Researcher: The starting design is a 64-residue minibinder against a bacterial YkgJ family cysteine cluster protein.

Target: MENEWIPLSPDDAFTFACRPGGVCFNDCCRDLNQFLTPYDILRLKNRLGLPSDVFLERYTVTHIGPETGLPVVVLRQDSASGMTCPFVSDKGCTVYADRPSSCRAYPLARLASRSRETGQITERYALIREPHCKGFREGERRTVRGWIEEQGLPVYNEMNDRLMEIIGLKARCHPQPLDVRERHLFHLAAYDLDAFRRQAVENDLLKDLASLPHGPAVADIDDETLLRFSLDWLKRTLFLQAGGGTS

Starting binder: MKKLKKKLKKLKKFLEENGFTPIYFSFVPDIDIFLQQLSNAKVPEDKIEEIIDEIFKEFKKEKK

In silico complex, binder last:
């Protein structure tokens, strides 16, 4: 039986519930290819009380996306439990409050693009209806907009859209594959935020980062502010060339 | 999947040429990985194709 994709506008309504302890709450936790955004990693490492490099080593695998040529991070499956999410338990998701973007958005798919001229985001949503998911028979009716707010998605979407801009710049301004140093810098700035902070303070090669013009020292800012900075730094350092010339 | 991939690449090129960032699905940043996930999840290819066509039409209108 195939899954359905039902286009929805922000004011369209649907019925869904997936709660800790529900009848099929953990069934979707068997997705073997759970990708993590930079903000997903930030939330998860802090939830677990781990430095980002420890979190990445213990819970993830990094690959190179075949189309983008960029590092992507995938949640490591627990082989002892039959290739399930490492955060699933008999009491539900152990990181529920900080679950990744895809888990948080489910059952919605979000498609987004930004105008480079205006900065405005065009968004489209679809409901992914899985025939075996009992969550569609339960819960309150609410709008797409209501679900986005309910699930705390606005900050995730904002942060994830910053990565979207970088992907576009890579395609436009850096079509050749990243070399080893460039892949390392991407991984550091996008995913390994605690190592990025440390190297910005300690590494002479990144010395300019620790002394931000007109801003607080990298060592002293909170993680969300640091991630916004590190993604912007990555964009400018690897993918933006000297301005657009005379235009 | 070959047809769907070709359509997604064409959409990506159209968006780039007209001043938009690439579009991405459900926080998956790479089209090849996204298509692999759709195949594994048994999402109907014709439904995704229809959504891509509608996205094309929408962005063509916005260009005007």
């Amino acid at each position: 039986m195939e899954n359905e994709w039902i286009p929805l506008s922000p004011d369209d309504a649907f019925t869904f519930a997936c709660r800790p302890g529900g009848v099929c709450f953990n069934d979707c936790c068997r997705d073997l290819n759970q990708f993590l955004t930079p903000y997903d990693i930030l939330r998860l490492k802090n939830r677990l009380g781990l430095p980002s490099d420890v979190f990445l080593e213990r819970y993830t695998v990094t690959h190179i996306g075949p189309e983008t040529g960029l590092p992507v991070v995938v949640l490591r499956q627990d082989s002892a439990s039959g290739m399930t999410c490492p955060f699933v338990s008999d009491k539900g998701c152990t990181v529920y409050a900080d679950r990744p973007s895809s888990c948080r958005a489910y059952p919605l798919a979000r498609l987004a693009s930004r105008s480079r001229e205006t900065g405005q985001i065009t968004e489209r949503y679809a409901l992914i209806r899985e025939p075996h998911c009992k969550g569609f028979r339960e819960g309150e009716r609410r709008t797409v907009r209501g679900w986005i707010e309910e699930q705390g998605l606005p900050v995730y979407n904002e942060m994830n859209d910053r990565l979207m801009e970088i992907i576009g710049l890579k395609a436009r301004c850096h079509p050749q594959p990243l070399d080893v140093r460039e892949r390392h810098l991407f991984h550091l700035a996008a995913y390994d935020l605690d190592a990025f902070r440390r190297q910005a303070v300690e590494n002479d090669l990144l010395k300019d980062l620790a002394s931000l013009p007109h801003g607080p020292a990298v060592a002293d800012i909170d993680d969300e502010t640091l991630l916004r900075f590190s993604l912007d730094w990555l964009k400018r350092t690897l993918f933006l060339q000297a301005g657009g010339g005379t235009s | 999947m070959k047809k769907l991939k070709k359509k997604l690449k064409k959409l990506k090129k159209f968006l780039e040429e007209n001043g938009f960032t690439p579009i991405y699905f459900s926080f998956v940043p790479d089209i090849d990985i996204f298509l692999q996930q759709l195949s594994n999840a048994k999402v109907p290819e014709d439904k995704i194709e229809e959504i891509i066509d509608e996205i094309f039409k929408e962005f063509k209108k916005e260009k005007k």

How does it sit?

Modeller: All structures and binding outcomes here are computed predictions, not measurements. The binder's long loop, residues 19 to 30, follows the target from Arg110 to Arg116 and meets the target helix bearing Met164 and Ile167. The binder's first helix forms salt bridges with target Glu67, Arg116 and Arg172. Its second rests against target Phe35 and Pro66, and its third reaches target Trp5 and Arg124.

Researcher: In which direction does affinity move with binder Phe27 to Gln?

Modeller: Nowhere; predicted affinity stays about level. In the loop, Phe27 touches target Ser101, Ser102, Ala105, Arg110 and Asn160. Glutamine keeps only the serines, so the ring seems dispensable, though new contacts elsewhere may compensate. The starting design remains the running best.

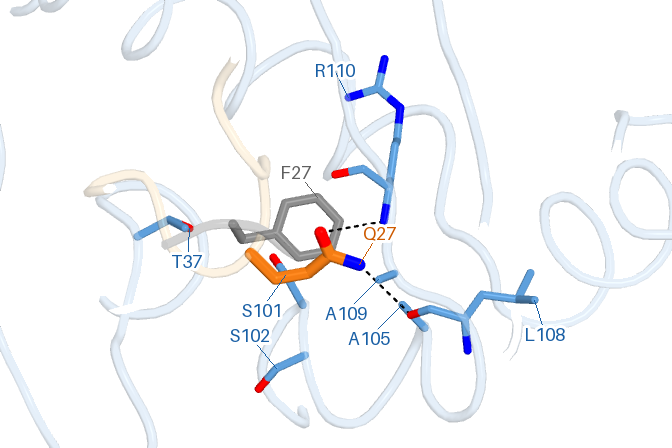
Phe27 to Gln, with the old side chain gray, the new one orange, and target residues including Ser101, Ser102 and Ala105 blue. These views use one predicted model apiece and draw its polar contacts as dashes; some don't hold up in repeat predictions, and the text doesn't count them.

Researcher: Would Pro29 to Phe leave the binder binding any differently from the running best?

Modeller: Yes, more strongly, by prediction. This loop proline touches only target Ile167, whereas phenylalanine also reaches Leu163 and Met164. The larger ring probably covers that hydrophobic patch better. The edit is carried forward.

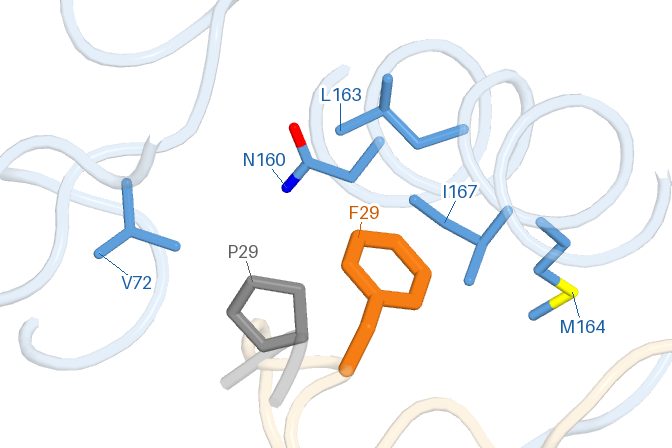
Pro29 to Phe beside target Leu163, Met164 and Ile167.

Researcher: Tell me what Thr21 to Asp does to affinity.

Modeller: It leaves predicted affinity essentially unchanged. Aspartate in this loop position gains salt bridges to target Arg114 and Arg172 but loses threonine's hydrogen bonds to target Ser113. The exchange may roughly balance, and Thr21 stays.

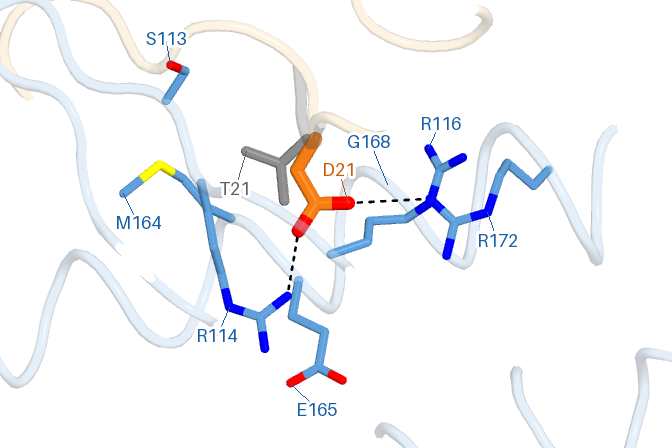
Thr21 to Asp with target Ser113, Arg114 and Arg172.

Researcher: Which way does affinity go with Pro44 to Val?

Modeller: Sharply downward in the prediction, with no reliable placement of the binder. Pro44, in the loop before the third helix, touches only target Glu2, which hardly explains so large a drop.

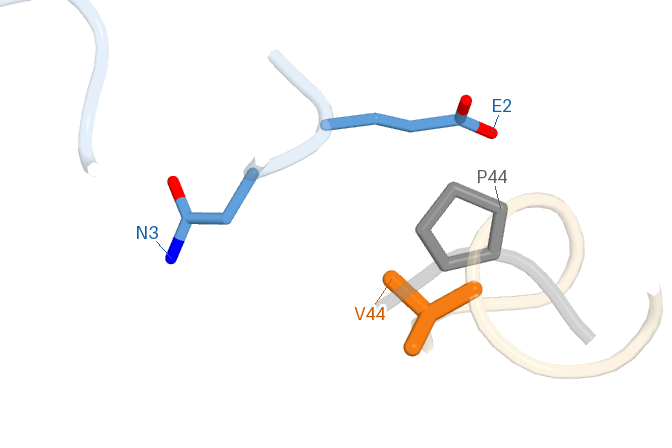
Pro44 to Val, laid onto the earlier design's pose, near target Glu2 and Asn3.

Researcher: Would Pro22 to Ser make it bind any differently?

Modeller: Yes, more weakly, as modelled. The loop proline lies against target Ile167 and Gly168, while serine only grazes target Ala112, Ser113 and Met164. Neighbouring binder Thr21 also loses its hydrogen bonds to target Ser113, suggesting that proline both supplies nonpolar contact and steadies the loop.

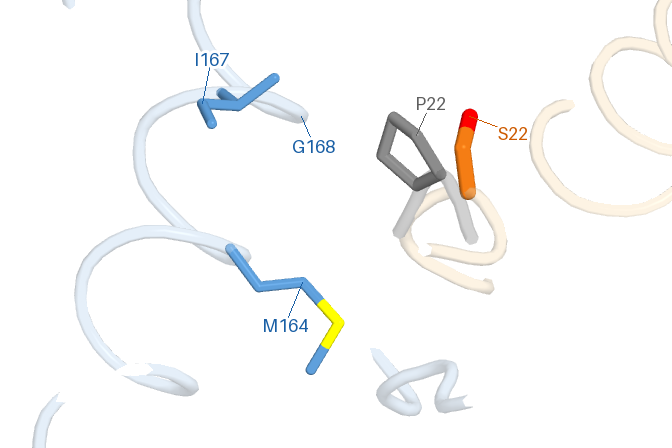
Pro22 to Ser beside target Met164, Ile167 and Gly168.

Researcher: What does Pro44 to Thr do to affinity?

Modeller: It lowers predicted affinity greatly, and the binding position becomes uncertain, so proline's contact with target Glu2 has no clear replacement. Threonine and valine differ in polarity yet fare alike, so proline's backbone constraint may be what matters.

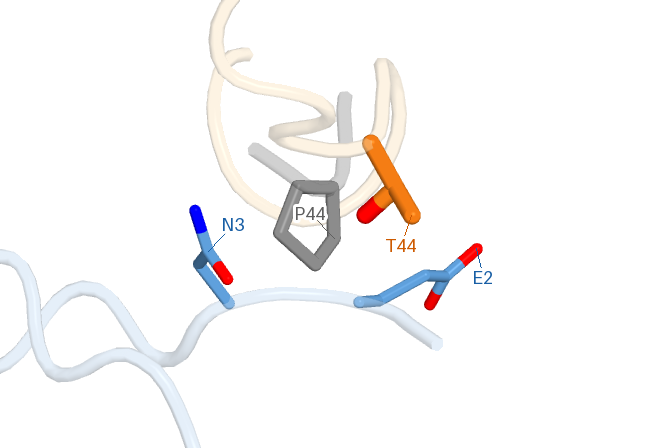
Pro44 to Thr near target Glu2 and Asn3.

Researcher: Where does affinity move with Gly19 to Tyr?

Modeller: Far downward, by prediction, without a trustworthy bound arrangement. Gly19, early in the long loop, hydrogen-bonds backbone to backbone with target Arg116. A bulky ring may not fit, or the turn may need glycine's flexibility.

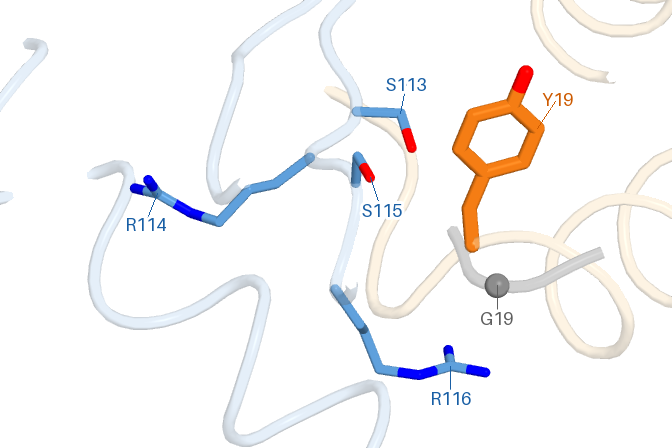
Gly19 to Tyr, laid onto the earlier design's pose, beside target Ser115 and Arg116.

Researcher: Would Glu58 to Asp change how it binds?

Modeller: Yes, it is expected to bind more weakly. On the third helix, glutamate lies against target Arg124 and forms a salt bridge with it. Aspartate keeps the bridge but loses the packing, presumably because it is shorter.

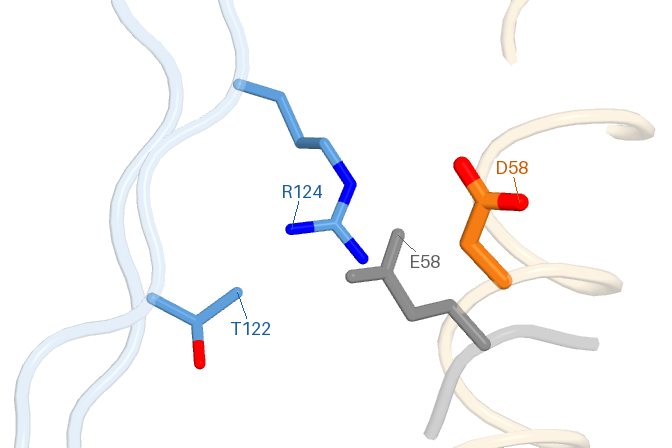
Glu58 to Asp with target Thr122 and Arg124.

Researcher: Tell me what Phe20 to Ala does to affinity.

Modeller: It lowers computed affinity steeply, and the binder cannot be placed with confidence. Phe20 rests on target Ser115 while its backbone hydrogen-bonds to target Arg116. Removing the ring may leave this stretch of loop unsupported.

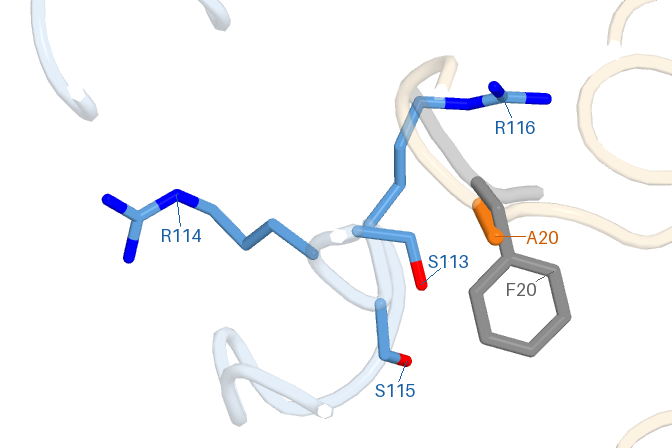
Phe20 to Ala beside target Ser115 and Arg116.

Researcher: In which direction does Gly19 to Asp move affinity?

Modeller: Far downward in the prediction, with the pose unresolved. Glycine's backbone bond is to target Arg116, yet an acid beside that arginine is no substitute. With tyrosine also faring badly, the loop probably needs a shape that glycine adopts most easily.

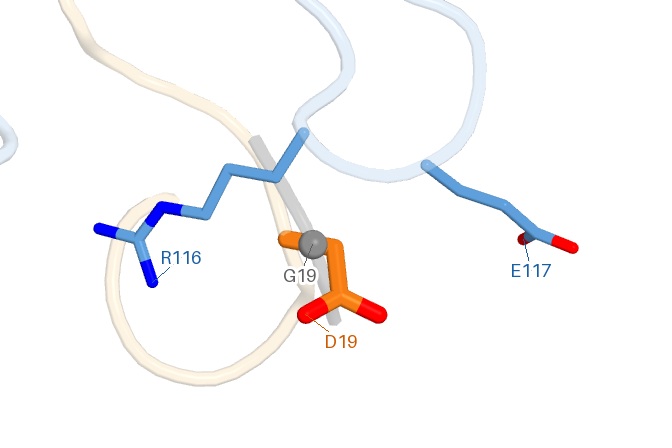
Gly19 to Asp near target Arg116 and Glu117.

Researcher: Would Glu16 to Asp bind any differently from the running best?

Modeller: Yes, more strongly, as modelled. In the running best, this first-helix glutamate forms a salt bridge with target Arg116 but merely touches target Arg172. Aspartate bridges to both, so the shorter side chain seems to position its charge better. The edit is carried forward alongside Phe29.

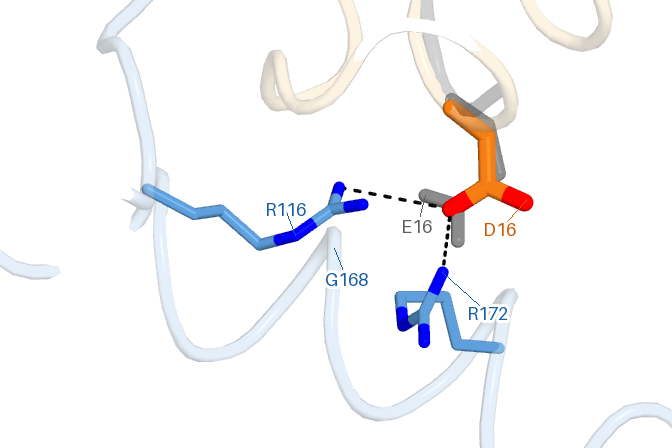
Glu16 to Asp with target Arg116 and Arg172.

Researcher: What does Phe59 to Tyr do to affinity?

Modeller: It lowers predicted affinity greatly. On the third helix, phenylalanine sits against target Ser113 and Thr122. Tyrosine leaves them to touch and hydrogen-bond with target Arg124. The added hydroxyl may displace the ring from a better seat.

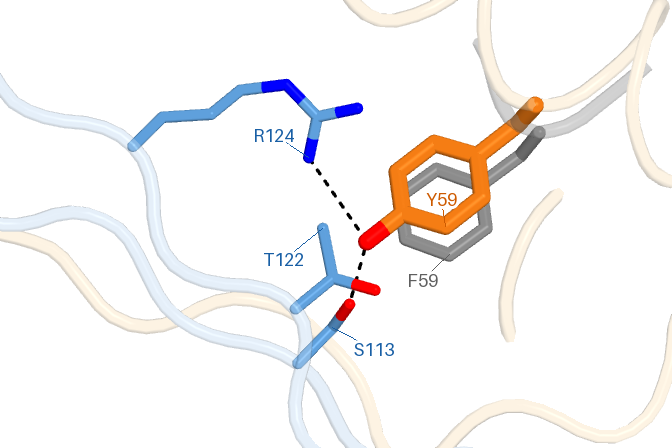
Phe59 to Tyr among target Ser113, Thr122 and Arg124.

Researcher: Which way does affinity move with Phe20 to Gln?

Modeller: Sharply downward, by prediction. Glutamine keeps the contacts with target Ser115 and Arg116 and adds hydrogen bonds to target Ser113 and Ser115. However, binder Thr21 loses hydrogen bonds to target Ser113 and Arg114. Together with the alanine result, this suggests that the ring organises the loop.

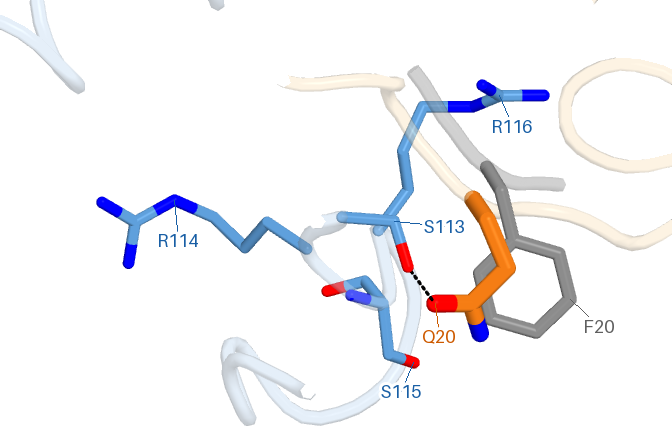
Phe20 to Gln beside target Ser113, Ser115 and Arg116.

Researcher: Would Ser26 to Glu alter binding?

Modeller: Yes, modelled binding is far weaker, and no dependable pose emerges. This loop serine hydrogen-bonds to the backbone of target Arg110 through both its own backbone and its hydroxyl. A long, charged side chain may not fit so close an approach.

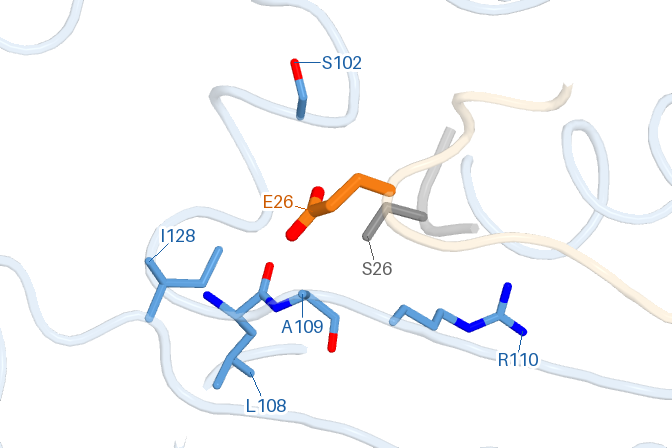
Ser26 to Glu near target Ala109, Arg110 and Ile128.

Researcher: Tell me what Phe29 to Met does to affinity.

Modeller: It lowers predicted affinity a great deal. Methionine retains the loop's contacts with target Leu163 and Ile167 and adds target Val72 and Met164, so its contacts do not explain the loss. Since phenylalanine also outdoes proline, a broad, flat ring may suit this patch.

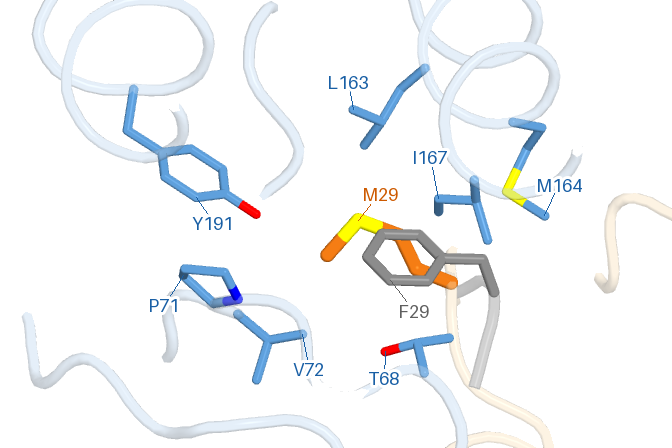
Phe29 to Met among target Val72, Leu163, Met164 and Ile167.

Researcher: Where does affinity go with Ile33 to Leu?

Modeller: Upward, in the prediction. On the second helix, leucine keeps isoleucine's contacts with target Phe35, Pro66 and Val72 and adds Gly65. Branching farther from the backbone probably fits this largely nonpolar surface better, although contacts also shift along the binder's loop. The edit is kept.

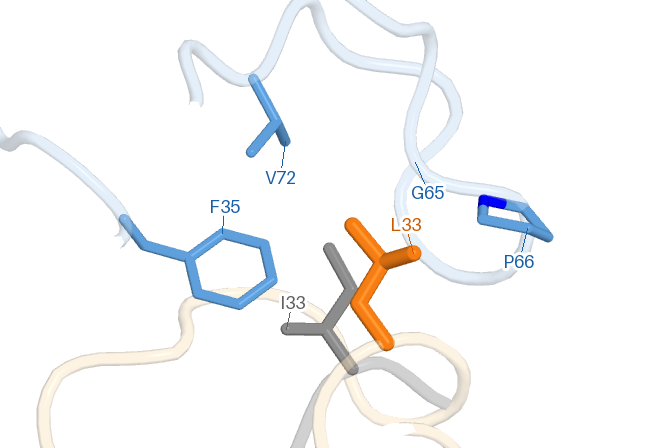
Ile33 to Leu with target Phe35, Gly65, Pro66 and Val72.

Researcher: Which candidate is best overall?

Modeller: The one combining Pro29 to Phe, Glu16 to Asp and Ile33 to Leu. It is predicted to bind far better than the start, with a confidently modelled interface.

Final binder: MKKLKKKLKKLKKFLDENGFTPIYFSFVFDIDLFLQQLSNAKVPEDKIEEIIDEIFKEFKKEKK

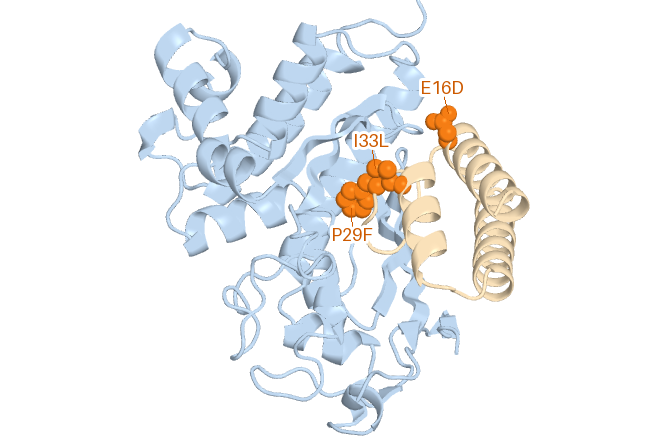
The final complex, with the target pale blue, the binder pale orange and side chains that differ from the start as orange spheres.

Researcher: What does this target want from a binder?

Modeller: The predictions favor a loop that hydrogen-bonds along target Ser113 to Arg116, with Gly19, aromatic Phe20 and Pro22 apparently holding its shape. They favor phenylalanine at binder position 29 against target Leu163 and Ile167, leucine at 33 against target Phe35 and Pro66, and phenylalanine at 59 against target Ser113 and Thr122. Acids need the appropriate reach: short Asp16 for target Arg116 and Arg172, longer Glu58 for target Arg124. Binder positions 21 and 27 tolerate aspartate and glutamine, respectively.

The predictions disfavor replacing binder Gly19, Pro22 or Pro44, putting a long acid at 26, giving up the rings at 20 or 29, or adding a hydroxyl at 59. At this interface, extra contacts alone do not ensure better predicted binding.